# A helical minibinder against a bacterial hydrogenase maturation protease

The surface that this binder covered on a bacterial hydrogenase maturation protease was mostly helical, with methionines and branched hydrophobic side chains lying among aspartates. The binder, a 71-residue miniprotein, met it with its first and third helices.

Target sequence: MTDTKTRILVLGVGNILFTDEGIGVRAVEELTRLYDFSDNVTLMDGGTLGTRLMDPIMDSDLLIVVDAVLGDGPAGSVYRLVGEDLRKSLAFKDSMHQTDLVDTLVMCDIVGNRPEAVIVGMEPEDFHTMALELSPVAKERQEALMGFVLEEIEKAGGTYAKKANPAPARRADSPAHQE

Starting binder sequence: VALARRRRSFLVRLAVEVLGIIKQYLGQPVVEDLMEQSFARYMYLARKDPVLQRQVKDIRRKFFERLRRLQ

Folding the sequences together gives this model.
């Protein structure tokens, strides 16, 4: 009997209208553009959609949240957060429903299935300016953030390979970046 | 599969509503009454679906267990 693979959800969250608050969405977009993943890995732009994300979360065994995190380190620092530190997700704190990631996971447990969860997060340089473009530090550190996400995917039993001919990067001000 | 998805969406709406009540009214006497009103409403909405009714009752039990731990 063949064991089922771990179902991995990589969820980029944050508001792309506010500079580095969108780093999680941007990183997941780039990962999707540059790589092919095994069929047990789903990458998703979660935007700022609070509890509407519960269905895909409950369908996973591992949730990797990619986000901005205020962790008291220098701008561009990358963090791996579990347990109570999951409350540090900037995008979930900014939810209009006032529901953080931990509250979302509790509801998933009550309704059906709660995955294991980890944040791979980056310290923002700027998340107050209304602009679609990432700060210089966030642009510089985006590749490192993506690398840590790929590491988490691989540790959990996902595989990836670079695309031979990836689509060109989209401009940050493209209408296709809607939430 | 489609029916199971509709039931889950129903239960998600219930859970969001009840968690919201707990967060807003924790420590106030009215919290249990408001929770029971929500559960009664969702039980009525599920009246023709015995599987969904059992799921609502299970969620009710879990939320009241959580409420007792918070108080």
């Amino acid at each position: 009997m063949t064991d089922t693979k771990t179902r991995i959800l990589v969820l980029g969250v944050g508001n792309i209208l506010f500079t580095d608050e969108g780093i999680g969405v941007r990183a997941v977009e780039e990962l999707t553009r540059l790589y092919d993943f095994s069929d047990n890995v789903t990458l998703m732009d979660g935007g700022t959609l609070g509890t509407r994300l519960m269905d895909p979360i409950m369908d996973s065994d591992l949730l990797i949240v990619v986000d901005a995190v205020l962790g008291d380190g220098p701008a561009g620092s990358v963090y791996r957060l579990v347990g109570e530190d999951l409350r540090k997700s900037l995008a979930f704190k900014d939810s209009m429903h006032q529901t953080d990631l931990v509250d979302t996971l509790v509801m998933c447990d009550i309704v059906g299935n709660r995955p294991e969860a980890v944040i791979v997060g980056m310290e923002p340089e700027d998340f107050h300016t209304m602009a679609l473009e990432l700060s210089p530090v966030a642009k510089e550190r985006q590749e490192a953030l993506m690398g840590f996400v790929l590491e988490e995917i691989e540790k959990a039993g996902g595989t990836y390979a670079k695309k031979a001919n990836p689509a060109p990067a989209r401009r940050a001000d493209s209408p296709a970046h809607q939430e | 599969v489609a029916l199971a998805r509709r039931r889950r969406s129903f239960l998600v709406r219930l859970a969001v509503e009840v968690l919201g009540i707990i967060k807003q009214y924790l420590g106030q006497p009215v919290v249990e009454d408001l929770m029971e009103q929500s559960f009664a409403r969702y039980m009525y909405l599920a009246r023709k679906d015995p599987v969904l009714q059992r799921q609502v009752k299970d969620i009710r039990r879990k939320f009241f267990e959580r409420l007792r731990r918070l108080q």

All structures and effects on binding described here were computed, and none was measured in a laboratory. Each design was made from, and compared with, the best one so far, called the reference.

## Side chains along helices 1 and 3

The first design carried K62I and was predicted to fall far short of the starting reference. In helix 3, K62 had rested against target I110, whereas the mutant could not be placed reliably on the target. Lysine may offer a reach and flexibility that the shorter, branched isoleucine lacks.

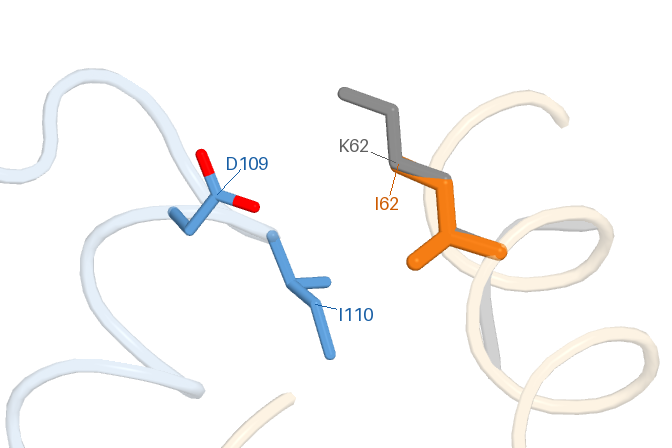
K62I laid onto the earlier pose near target D109 and I110, with the old side chain gray, the new one orange and target residues blue. Dashes in these pictures mark polar contacts in a single prediction; the text follows the consensus of the predictions, so the two can differ.

Introduced together, R8N and V16M greatly impaired predicted binding. In helix 1, R8 had formed salt bridges with target D55 and D59 and lain against M58, while V16 had met target T51 and M107. No dependable complex emerged. Asparagine lacks arginine's charge and length, but either mutation could have been responsible.

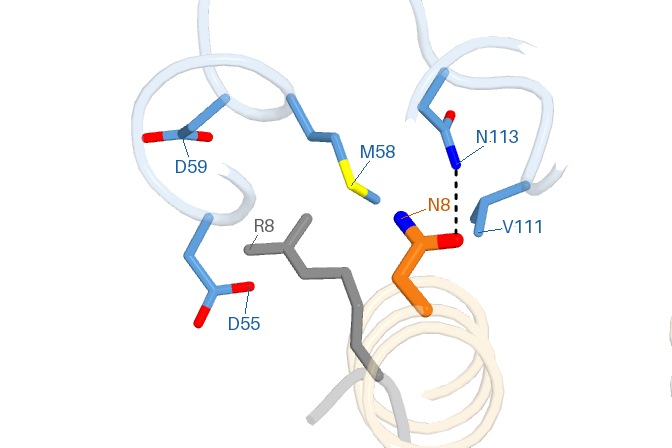
R8N with target D55, M58 and D59.

The outcome of F63Q was a large loss in modelled binding. The ring of F63, in helix 3, had leaned on target I110, and with glutamine the binder's placement became uncertain. A polar amide was probably a poor partner for that hydrocarbon side chain.

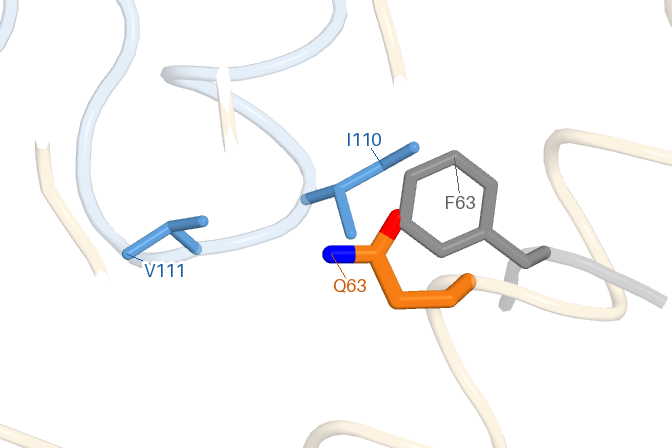
F63Q laid onto the earlier pose, beside target I110 and V111.

R5K with L11W yielded a binder expected to grip far less firmly. In helix 1, R5 had paired with target D59, and L11 had only grazed target V111. The variant had no trustworthy arrangement to inspect, so the shorter cation, the bulky indole or both may have been at fault.

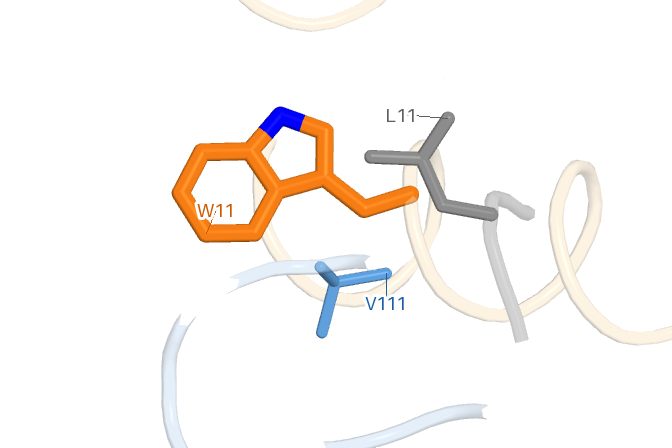
L11W beside target V111.

K23T probably made a much worse binder, according to the prediction. K23, further along helix 1, had made a salt bridge with target D103 and a hydrogen bond to the backbone of target Q98. Threonine is short and neutral, which may explain why the design found no clear position on the target.

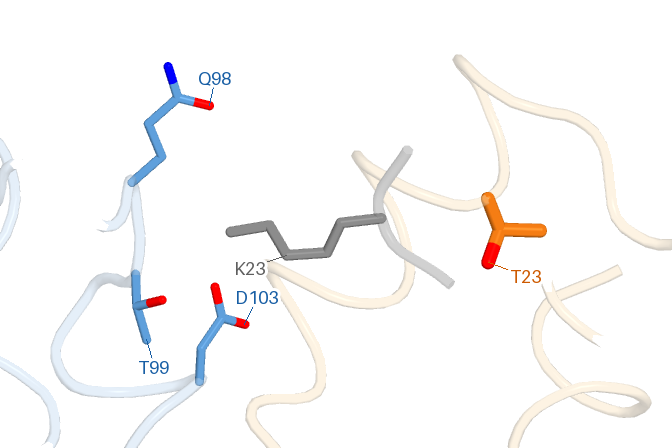
K23T laid onto the earlier pose, near target Q98, T99 and D103.

## The methionine patch and its borders

When V12I was assessed, the binder outperformed the reference in predicted binding. In helix 1, V12 had contacted target M54, and isoleucine reached M58 as well. Its extra carbon apparently filled space beside the two flexible methionines while preserving valine's branched shape. This design became the reference.

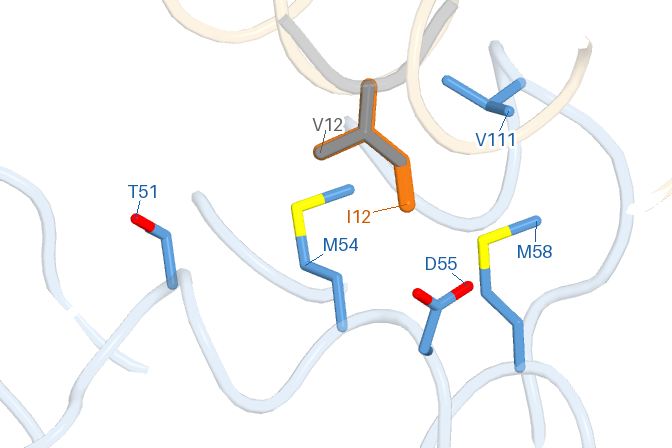
V12I among target T51, M54, D55 and M58.

Added to this binder, K23H severely weakened computed binding. Lysine had lain against target D103 and paired with its charge, but histidine made only glancing contact. Being shorter and mostly uncharged at neutral pH, it presumably could not sustain the salt bridge.

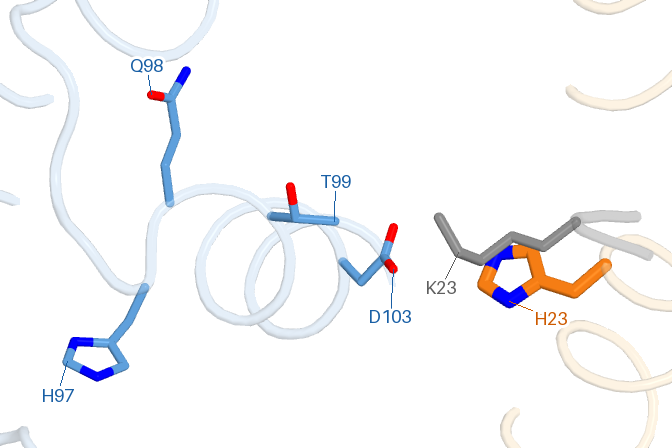
K23H near target H97, Q98, T99 and D103.

The predicted result of R8K with K62V was a heavy loss. In the reference, R8 had hydrogen-bonded to the backbone of target D55 besides bridging D55 and D59, and K62 had touched target I110. The variant could not be positioned with confidence. Lysine keeps arginine's charge without its broad hydrogen-bonding group, but that cost could not be separated from the cost of losing K62.

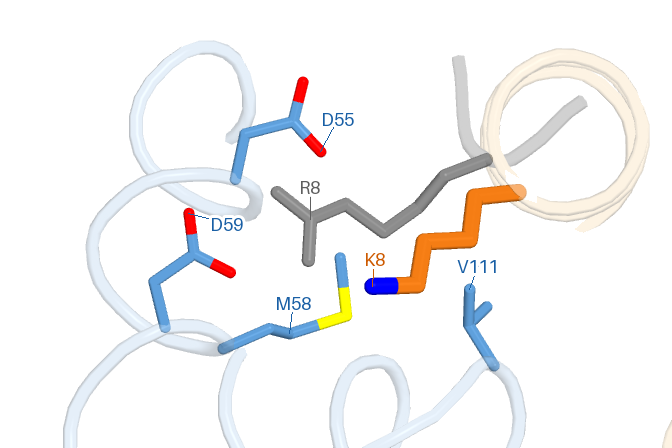
R8K with target D55, M58 and D59.

A15L gave a binder modelled to hold the target much less firmly. In helix 1, A15 had sat against target M107, and leucine extended to M54, I110 and V111 too. Binder L19 gained contact with target V106, but the salt bridge from R5 to target D59 was lost, as was the contact of I12 with target M58. The larger side chain seemed to gain its neighbours by shifting the helix.

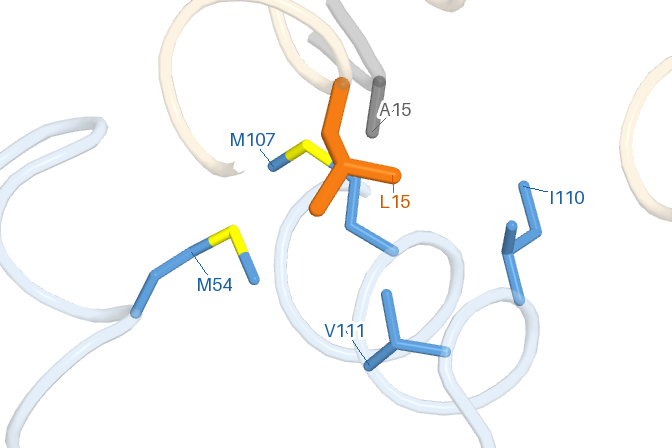
A15L among target M54, M107, I110 and V111.

The design with A15G and K62M was predicted to be a far poorer binder. The original residues had touched target M107 and I110, respectively, and no reliable model showed what replaced those contacts. Glycine removes a methyl group and tends to destabilize helices, while methionine removes a charge. Either could have mattered.

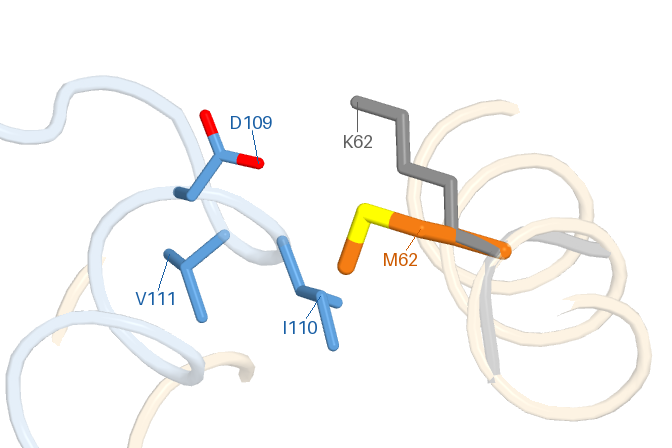
K62M laid onto the earlier pose, beside target D109, I110 and V111.

With K23E, computed binding fell far below that of the reference. The salt bridge to target D103 gave way to two neighbouring negative charges. Binder R8 also lost its hydrogen bond to the target D55 backbone, and I12 and V16 parted from target M58 and M107, respectively, suggesting that repulsion disturbed much of helix 1.

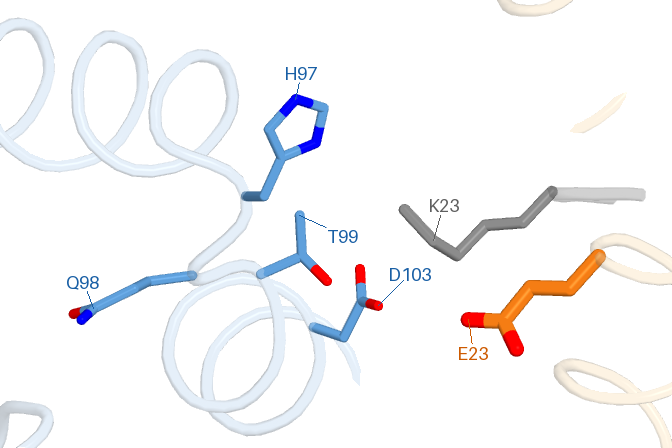
K23E near target H97, Q98, T99 and D103.

## Along the target helix from D103 to V111

Introducing F63V impaired predicted binding. Valine still touched target I110, as phenylalanine had, so the contacts alone did not explain the decline. The ring may have covered that residue more fully or supported helix 3 better.

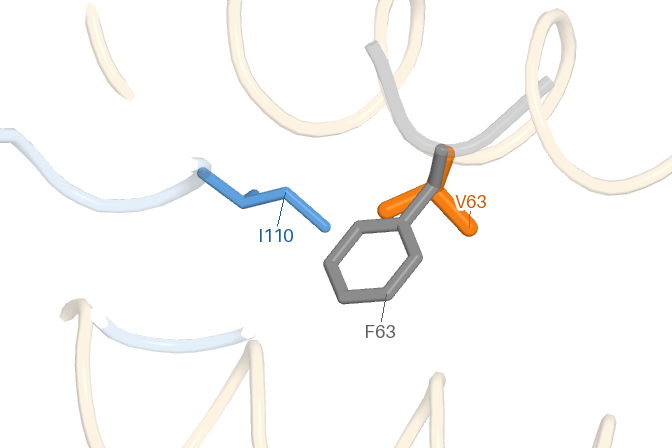
F63V beside target I110.

The outcome of I59V with R66Y, both in helix 3, was an improvement in modelled binding. Residue 59 kept its contact with target I110 but released V111, against which binder L11 now settled. Tyrosine met target V106 as arginine had, and its ring may have suited that nonpolar residue better. Neither mutation was tried alone, and both were carried into the new reference.

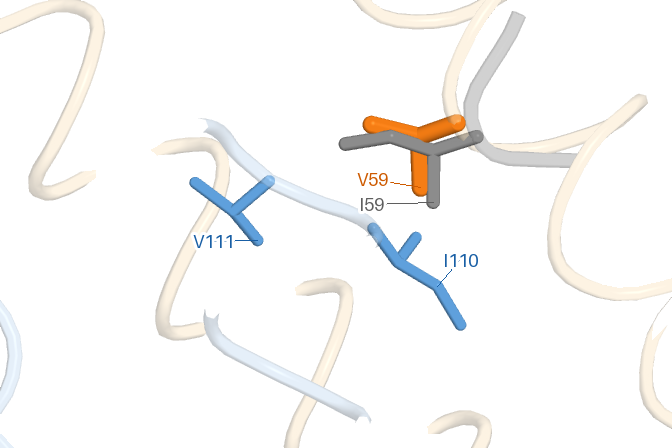
I59V beside target I110 and V111.

L19M yielded a binder predicted to grip more firmly. In helix 1, leucine had contacted target D103 and M107, and methionine kept both while adding T99 and V106. Its longer, unbranched chain probably followed the surface more closely. This design became the reference.

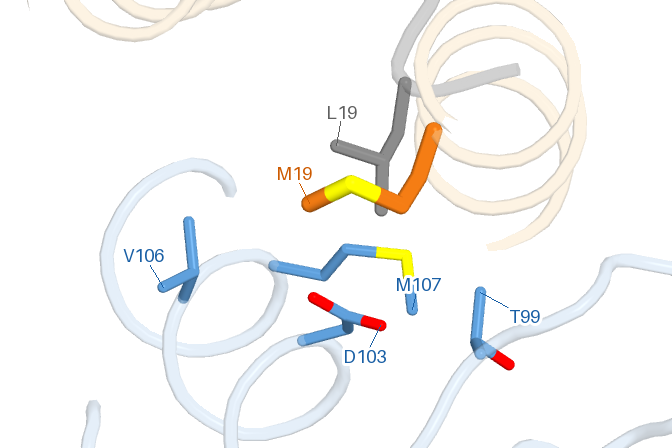
L19M among target T99, D103, V106 and M107.

A15V was probably a neutral change for predicted binding. Valine retained target M107 and added V111, and binder K62 gained a hydrogen bond to the backbone of target I110. The site apparently had room for valine, unlike leucine earlier, but the added contacts brought no clear benefit, and alanine was kept.

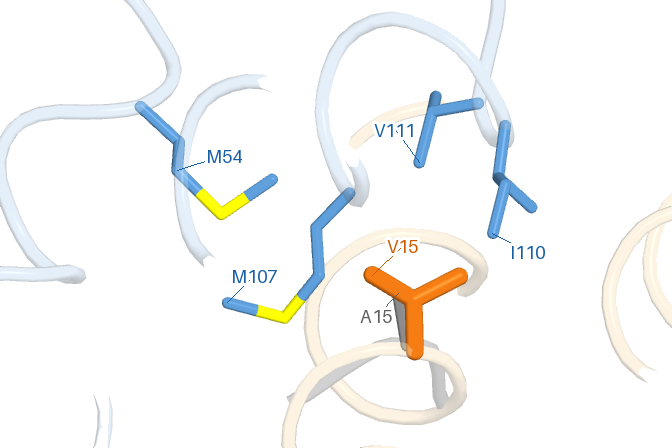
A15V among target M54, M107, I110 and V111.

## The whole interface

The best design combined V12I, L19M, I59V and R66Y. Its interface was modelled with confidence, and it was predicted to bind far better than the starting binder.

Final binder sequence: VALARRRRSFLIRLAVEVMGIIKQYLGQPVVEDLMEQSFARYMYLARKDPVLQRQVKDVRRKFFEYLRRLQ

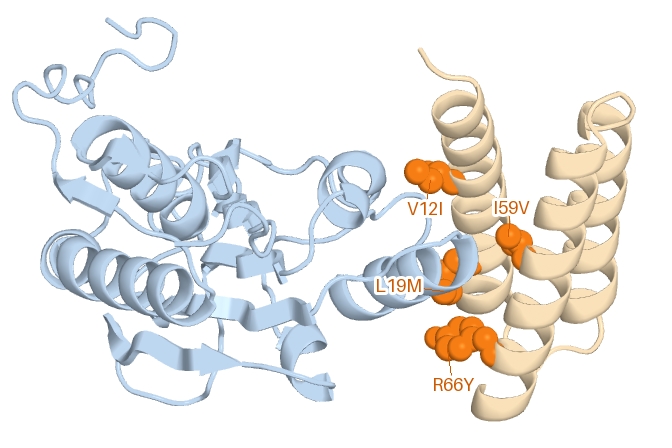
The final complex, with the target pale blue, the binder pale orange and side chains that differ from the start as orange spheres.

The predictions favored a hydrophobic face on helix 1 with long, positive side chains at both ends. Binder R5 and R8 served the acidic pair of target D55 and D59, while K23 paired with target D103 despite the like charge of target R87 nearby. Between them, the preferred residues were isoleucine at 12, alanine or valine at 15 and methionine at 19, supported by L11 and V16. On helix 3, V59, K62 and F63 gathered around target I110 and Y66 covered target V106, with V59 and Y66 favored as a pair.

The predictions argued against threonine, histidine or glutamate at binder position 23, leucine at 15, isoleucine at 62, and glutamine or valine at 63. Replacements of R5, R8, L11 and V16, and glycine at 15, appeared only in double mutants that fared poorly, so the case against each was less certain.